# Mutating an antibody Fv against a Prevotellaceae TrkA-C domain protein

The binder covers a patch of short helices and loops on a TrkA-C domain-containing protein from Prevotellaceae. Acidic side chains lie along one stretch of this surface, with hydrophobic ones alongside.

Target: MSSSWFIVLGEMSVLFICLYWYLQHNHERKFAVVIEHDSIEGLTLGKVEELISRRFVVREIRLADSSNCIVHPDDDTVLHHGDHLLIQARPHEIEPIIAFLGQRENTTK

Starting binder: VH: QVQLQQPGAELVKPGASVRLSCKASGYTFTSRWMYWVRQRPGQGLQSIGGINPRTGSTNFNERFKTKATLTVDKSSSIAYLQLNSLTSEDSAVYYCTRLGSPETPGALDYWGQGTLVTVSA VL: DIQMTQTTSSLSASLGDRVTISCRASQDVLNFLNWYQQKPDGTVKLLIYYSTNLASGVSSRFSGSGSGTDYSLTIKNLEQEDIATYFCQQVFRNTRTFGGGTKLEIK

Here is the predicted structure of the unmutated complex.
Amino acid sequence: MSSSWFIVLGEMSVLFICLYWYLQHNHERKFAVVIEHDSIEGLTLGKVEELISRRFVVREIRLADSSNCIVHPDDDTVLHHGDHLLIQARPHEIEPIIAFLGQRENTTK
Amino acid sequence: QVQLQQPGAELVKPGASVRLSCKASGYTFTSRWMYWVRQRPGQGLQSIGGINPRTGSTNFNERFKTKATLTVDKSSSIAYLQLNSLTSEDSAVYYCTRLGSPETPGALDYWGQGTLVTVSA
Amino acid sequence: DIQMTQTTSSLSASLGDRVTISCRASQDVLNFLNWYQQKPDGTVKLLIYYSTNLASGVSSRFSGSGSGTDYSLTIKNLEQEDIATYFCQQVFRNTRTFGGGTKLEIK
Repeated sequence: MSSSWFIVLGEMSVLFICLYWYLQHNHERKFAVVIEHDSIEGLTLGKVEELISRRFVVREIRLADSSNCIVHPDDDTVLHHGDHLLIQARPHEIEPIIAFLGQRENTTK
Repeated sequence: QVQLQQPGAELVKPGASVRLSCKASGYTFTSRWMYWVRQRPGQGLQSIGGINPRTGSTNFNERFKTKATLTVDKSSSIAYLQLNSLTSEDSAVYYCTRLGSPETPGALDYWGQGTLVTVSA
Repeated sequence: DIQMTQTTSSLSASLGDRVTISCRASQDVLNFLNWYQQKPDGTVKLLIYYSTNLASGVSSRFSGSGSGTDYSLTIKNLEQEDIATYFCQQVFRNTRTFGGGTKLEIK
């Protein structure tokens, strides 16, 4: 009877769903944060990365005073209140990073 | 030679408004946030809020959002705290102080001498 | 809002003593914690920023320590000029909350 191979297929489907979920759960995501905590004002990106002490990458900074955007900002970049940061991190890191920096930007990106 | 100059005292009547000034010198006024701190007689320090002189953006502690208004005059390097609908509970010393970043990240590194506001009938 | 608690409101000590003033936050402030000295005449001075760093011109008799929710200011070799009220302040949030203060007196 082929019923035992139906059980194997069912188990393989569950394993495949679990693997898919694991990969999606650990996939780095991009999100935007507006710098709203004034204690960040005037700090360099490198100093902020040291203070947060979590794994993330700042991809872009849109400056509060202009339409200019800094792509791949270096660690010497000075952060100001109102700057918009595009950050890449694992899903579990997102909320702590937002809590440190300010407020999540209402975007789909 | 950073200095924050405040008038020594203001006497006001209940229900009135007062505008306190803080004249900054010895640094670029627009480079640093300016904060205001209240101290009632025999009490501790209470943060009121701050203003970014460059952008005019403000942050307020919740209890002061309707009591206080913060403004600046960039050309004269003066920060202002306006207090509305004064009561005797508003009698206090009011300090201005500046954000010390980047030298002292997040800290208030220079303070005015304070203005004593007395609200009495 | 983040509440800052200094449970000791008044502290008496002798000249030359070592004193420790405690400060507790209602949540983790990630070392964004400052200490200020207010002299009896009302003048306020920054002592410690970011939990442990001495501000410019501050005596090395002062030191800061702690992390998370629990922070301390230590004054060693107490001098007459140290008579003051000491405030902690969290600056992790824009509310910038002070502790209630600890008044230091000399016996």

The binder has heavy (HC) and light (LC) variable domains, numbered sequentially along each chain rather than by an antibody scheme. Residues without HC or LC belong to the target. Each design is made from the best so far, called the parent. All structures and binding effects here come from computation, not experiment.

## LC Phe32Asn

LC Phe32Asn is a predicted regression from the parent. In CDR-L1, the phenylalanine rests against Ser39 and Phe100, whereas the variant cannot be placed reliably on the target. A small polar amide is probably a poor substitute for a ring beside Phe100.

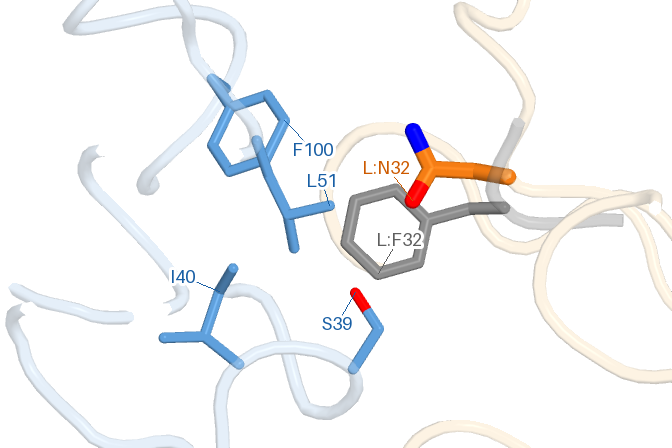
LC Phe32Asn laid onto the parent's pose near Ser39, Ile40, Leu51 and Phe100, with the old side chain gray, the new one orange and target residues blue. Here and below, any dashes link polar atoms that lie close in one sampled model; the discussion ignores those that don't recur across predictions.

## LC Leu30Val

The LC Leu30Val variant is predicted to keep its affinity. Leucine reaches Phe100 from CDR-L1, while the shorter valine makes no lasting contact, so that touch seems to matter little. The parent stays.

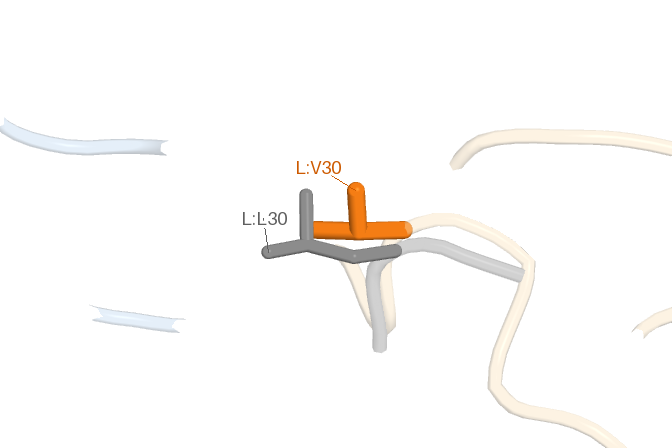
LC Leu30Val, with the parent laid onto the new pose and no target residue near enough to draw.

## HC Pro102Gln

With HC Pro102Gln, the binder is expected to grip the target more tightly. Proline in CDR-H3 only leans on Gly42. Glutamine hydrogen-bonds to the backbone and side chain of Thr44 and lies against Thr44 and Lys47, while its own backbone bonds to Lys47.

Unlike proline, glutamine can donate hydrogen bonds, which likely suits this polar spot. Although HC Arg54 loses its salt bridge to Asp65, this design becomes the parent.

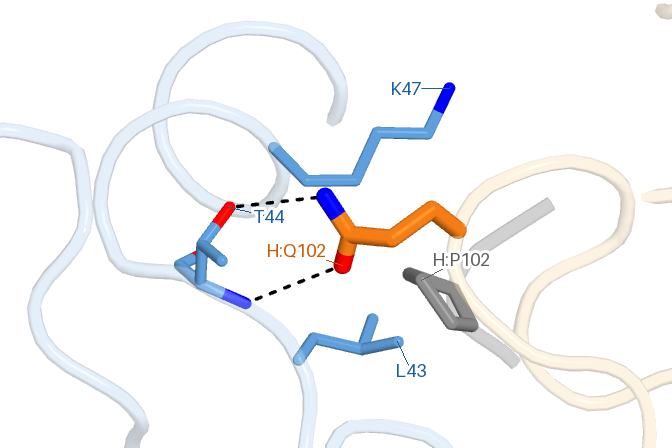
HC Pro102Gln beside Leu43, Thr44 and Lys47, with the parent laid onto the new pose.

## LC Arg96Gly

LC Arg96Gly is a large predicted regression and is dropped. This CDR-L3 arginine paired with Asp38 in the starting design but only grazes Ser39 in the parent. With glycine, no dependable pose emerges. So light a contact cannot explain the loss; charge near Asp38 or support for the loop may matter.

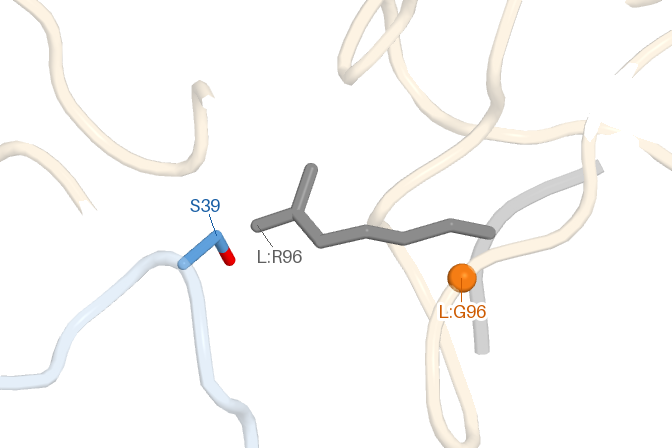
LC Arg96Gly beside Ser39.

## LC Leu30Tyr

The LC Leu30Tyr variant holds about the same computed affinity. Leucine now sits against Ala99, and tyrosine does likewise. The larger ring finds no new partner, so the parent stays.

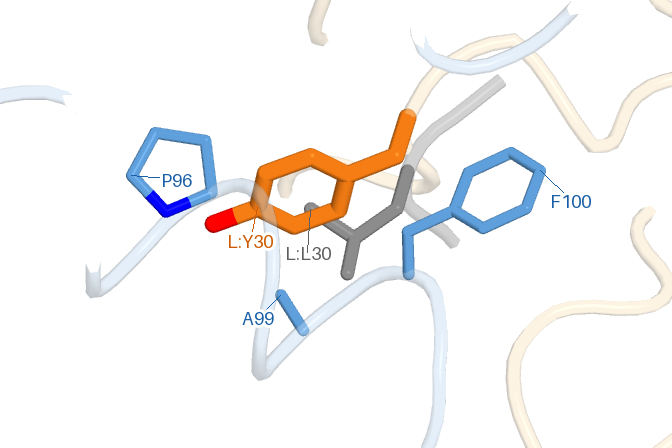
LC Leu30Tyr near Pro96, Ala99 and Phe100.

## HC Trp33Phe, LC Tyr50Val and LC Val91Ile

Once HC Trp33Phe, LC Tyr50Val and LC Val91Ile are made, the modelled grip tightens. In CDR-H1, tryptophan only brushed Glu41, whereas phenylalanine settles against Asp38 and Glu41. In CDR-L2, valine gives up tyrosine's packing with Leu51 and Phe100, just skimming Leu51. The backbone hydrogen bond from LC 91 moves from Ser39 to His37.

Smaller side chains may let the binder seat differently, but this design cannot apportion credit. All three mutations enter the parent.

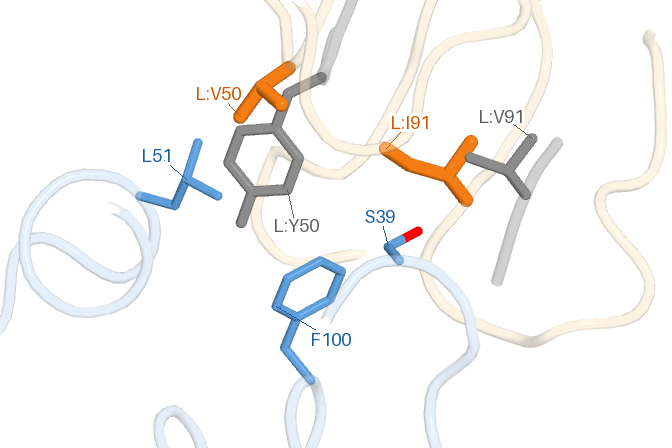
LC Tyr50Val and LC Val91Ile near Ser39, Leu51 and Phe100.

## LC Leu30Glu

LC Leu30Glu is a predicted improvement on the parent. Glutamate keeps the contact that leucine now makes with Pro96 and adds a salt bridge to target Arg54. Where valine and tyrosine made no difference, a complementary charge plausibly does. The mutation is carried forward.

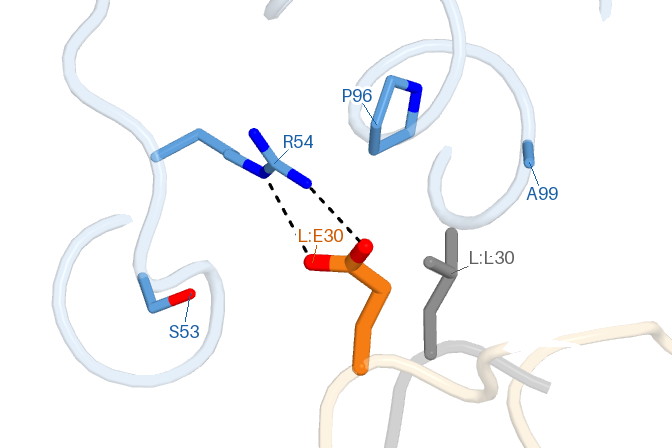
LC Leu30Glu among target Ser53, Arg54, Pro96 and Ala99.

## HC Phe33Trp, LC Glu30Thr and LC Asn94Leu

The variant with HC Phe33Trp, LC Glu30Thr and LC Asn94Leu loses much of its predicted affinity. Tryptophan still covers Asp38 and Glu41, but threonine cannot form the salt bridge to target Arg54. Leucine stays against His37 yet lacks the amide that bonded to the backbone of Glu36 and Asp38. Any of these could contribute, and none is kept.

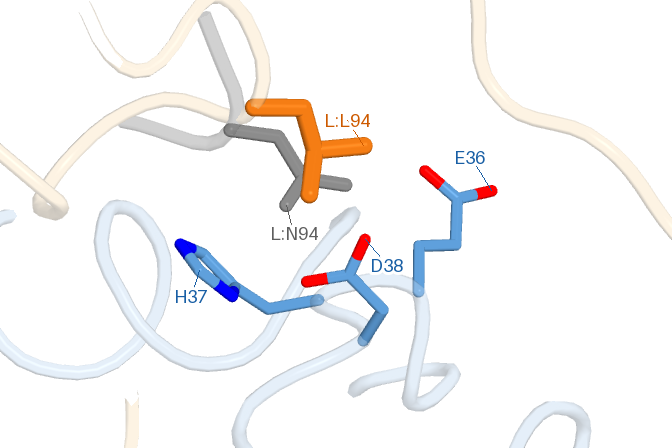
LC Asn94Leu beside Glu36, His37 and Asp38.

## HC Tyr35Leu, HC Arg54Lys and LC Arg96Ile

With HC Tyr35Leu, HC Arg54Lys and LC Arg96Ile, the expected grip is far looser. In the parent, HC Tyr35 hydrogen-bonds to Asp38, HC Arg54 pairs with Glu41 and bonds to His80, and LC Arg96 bonds to Ser39. None of the replacements stays in contact, even the positively charged lysine. The combined loss of polar partners probably explains the result, and the parent stands.

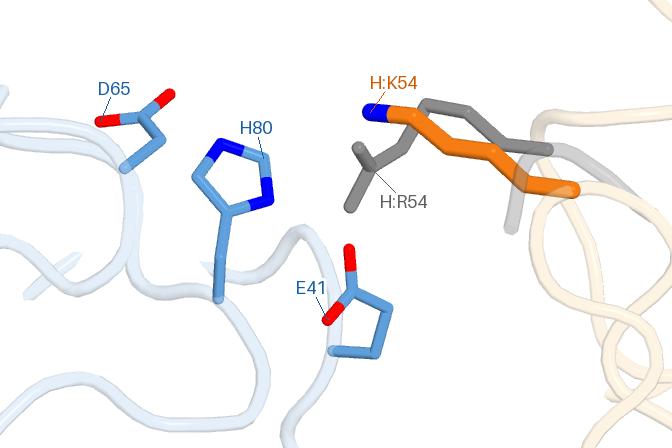
HC Arg54Lys near Glu41, Asp65 and His80.

## HC Asn52Leu, HC Ser101Gly and LC Val50Tyr

Together, HC Asn52Leu, HC Ser101Gly and LC Val50Tyr are a predicted regression. Leucine in CDR-H2 gains packing on Glu41, and glycine, like serine, hardly meets the target. Tyrosine only skims Leu51, against which valine rests in this parent. Elsewhere, LC Glu30 loses its salt bridge and LC Phe32 leaves Leu51, suggesting a shifted light chain. The set is discarded.

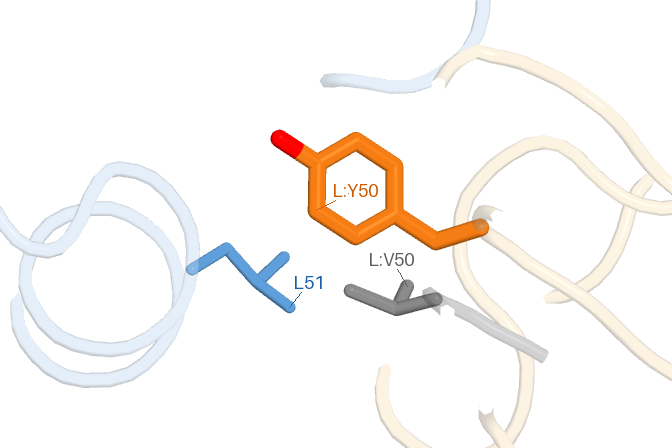
LC Val50Tyr beside Leu51.

## HC Asn52Leu

Alone, HC Asn52Leu leaves computed affinity about the same and is not kept. Leucine lies against Glu41 more fully than asparagine does, without evident benefit. This points to the other two mutations as the likelier cause of the previous loss.

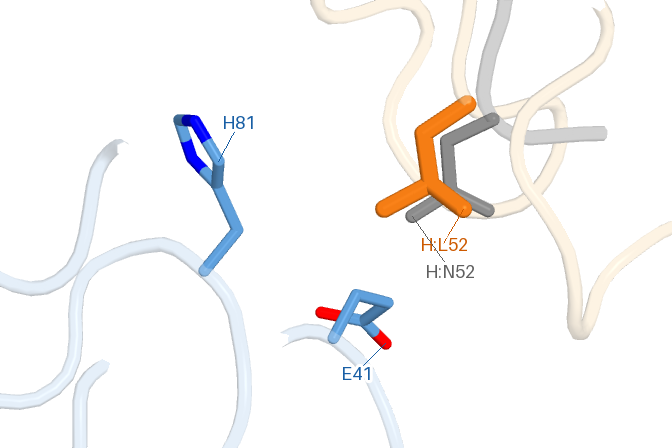
HC Asn52Leu near Glu41 and His81.

## HC Ser57Ala, HC Ser101Gly and LC Val50Tyr

Once HC Ser57Ala, HC Ser101Gly and LC Val50Tyr are made, the modelled grip is much looser. HC 57 makes no lasting contact either way, and HC 101 remains marginal. Tyrosine bonds to the Leu51 backbone, but the LC Glu30 salt bridge and LC Phe32's contact with Leu51 vanish again.

Tyrosine may crowd this spot, or glycine may loosen CDR-H3; these designs cannot separate the two. The parent stays.

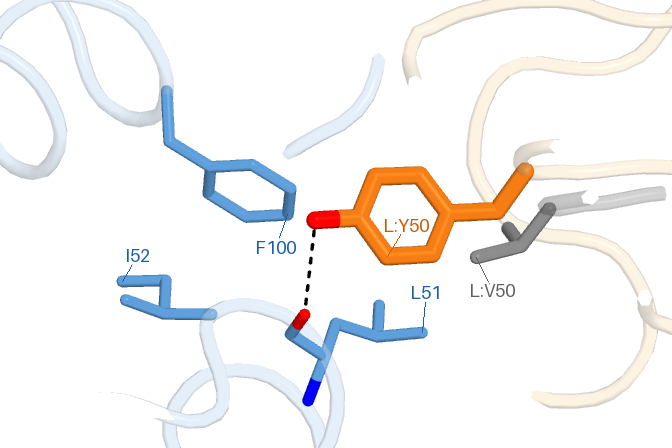
LC Val50Tyr near Leu51, Ile52 and Phe100.

## LC Phe92Leu

LC Phe92Leu brings no real predicted change and is not kept. Leucine preserves the backbone bond to His37 and the packing against Ala99 and Phe100, losing Pro96. An aliphatic side chain apparently covers this hydrophobic patch well enough.

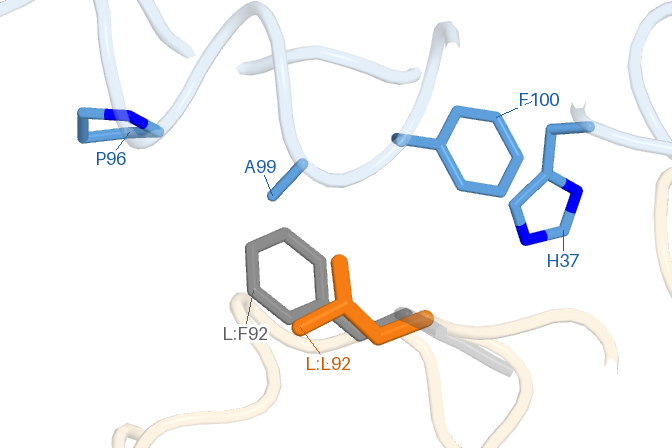
LC Phe92Leu among His37, Pro96, Ala99 and Phe100.

## LC Arg93Phe

The LC Arg93Phe variant keeps its predicted affinity. Both side chains merely brush His37 and Ala99, so trading charge for a ring seems to matter little. The parent stays.

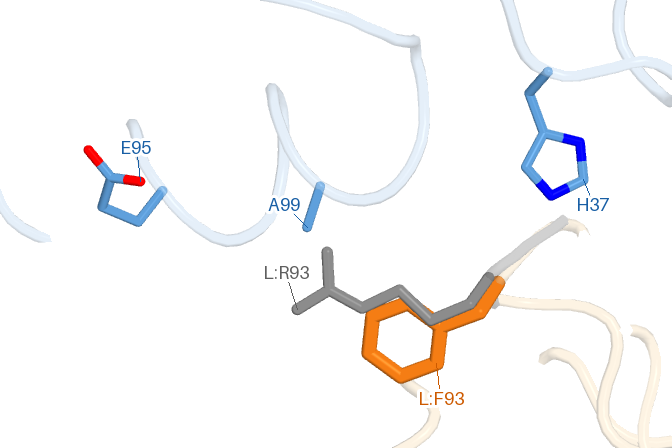
LC Arg93Phe near His37, Glu95 and Ala99.

## LC Arg93Gln

With LC Arg93Gln, the binder is expected to grip about as tightly as the parent, which is retained. Glutamine only grazes His37, supporting the view that this side chain is peripheral.

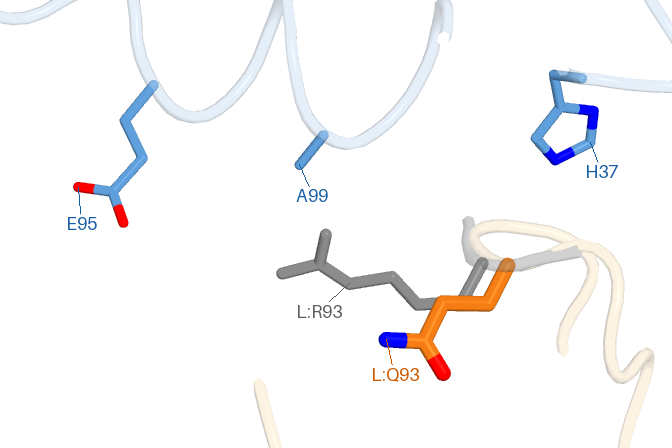
LC Arg93Gln near His37, Glu95 and Ala99.

## HC Phe33Trp

HC Phe33Trp alone is a large predicted regression and is dropped. Both rings lie against Asp38 and Glu41, so the local contacts do not explain it. Elsewhere, HC Arg54 loses His80, and LC Phe32 loses Leu51 and Ile52. The bulkier indole may displace the binder. This reversal suggests that phenylalanine contributed to the earlier three-mutation gain.

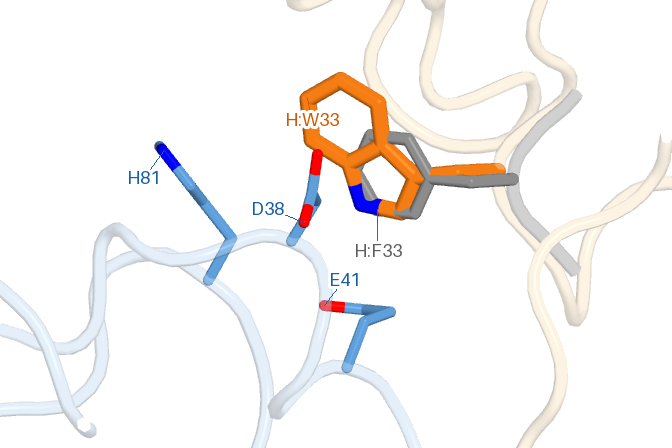
HC Phe33Trp near Asp38, Glu41 and His81.

## HC Gln102Asn

The HC Gln102Asn variant loses a great deal of computed affinity. Asparagine keeps the hydrogen bonds to Thr44 and the packing on Lys47 but no longer reaches Leu43. LC Phe32 also loses Ile52, and LC Ile91 its bond to His37. Reaching Thr44 with a shorter side chain may pull the binder out of position, and glutamine stays.

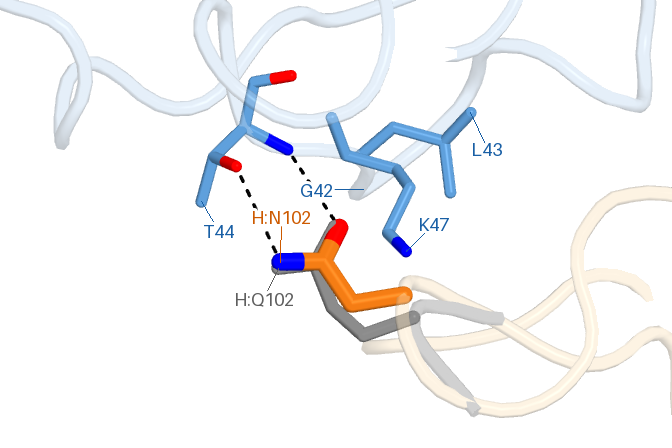
HC Gln102Asn among Gly42, Leu43, Thr44 and Lys47.

## HC Tyr35Asp, LC Asn94Lys and LC Arg96Tyr

With HC Tyr35Asp, LC Asn94Lys and LC Arg96Tyr, the expected grip is far looser. Aspartate replaces a hydrogen bond to Asp38 with a nearby like charge. Lysine touches His37 but loses asparagine's bonds to the target backbone. Tyrosine at LC 96 engages Ser39 more extensively than arginine did. Disruption around Asp38 probably outweighs this, though no mutation is isolated, and none is kept.

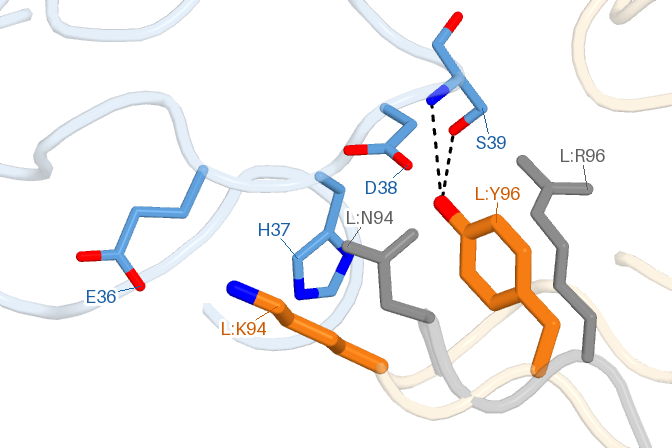
LC Asn94Lys and LC Arg96Tyr beside Glu36, His37, Asp38 and Ser39.

## The final design and what the target favors

The best design carries HC Trp33Phe, HC Pro102Gln, LC Leu30Glu, LC Tyr50Val and LC Val91Ile. It is predicted to bind far better than the start, with a confidently modelled interface.

Final binder: VH: QVQLQQPGAELVKPGASVRLSCKASGYTFTSRFMYWVRQRPGQGLQSIGGINPRTGSTNFNERFKTKATLTVDKSSSIAYLQLNSLTSEDSAVYYCTRLGSQETPGALDYWGQGTLVTVSA VL: DIQMTQTTSSLSASLGDRVTISCRASQDVENFLNWYQQKPDGTVKLLIYVSTNLASGVSSRFSGSGSGTDYSLTIKNLEQEDIATYFCQQIFRNTRTFGGGTKLEIK

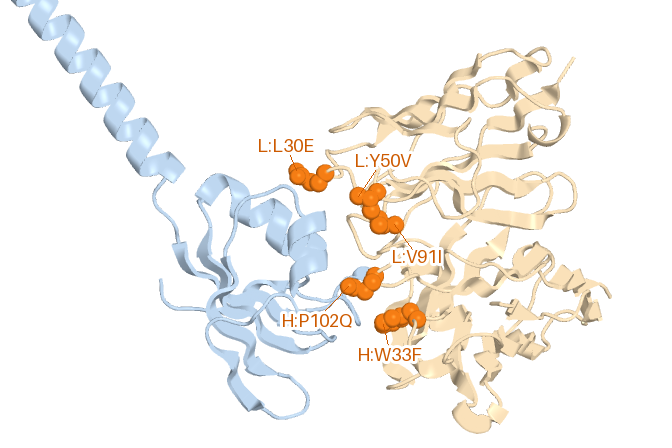
The whole final complex, with the target pale blue, the binder pale orange and side chains that differ from the start as orange spheres.

Around Asp38 and Glu41, the predictions favor phenylalanine at HC 33 amid polar partners: HC Tyr35, Arg54 and Asn59, and LC Asn94 and Arg96. Of these partners, only LC Arg96 was changed alone, so the case for the rest is less direct.

On either side, they favor a glutamine at HC 102, long enough to span Leu43, Thr44 and Lys47, and a glutamate at LC 30 facing target Arg54. The hydrophobic surface of Leu51, Ile52, Ala99 and Phe100 suits phenylalanine at LC 32 and either phenylalanine or leucine at LC 92. LC 93 and HC 52 tolerate the changes tried.

The predictions argue against tryptophan at HC 33, a shorter amide at HC 102, asparagine at LC 32 and glycine at LC 96. More tentatively, they disfavor negative charge beside Asp38, removing its hydrogen-bond partners, and pairing LC Tyr50 with HC Gly101.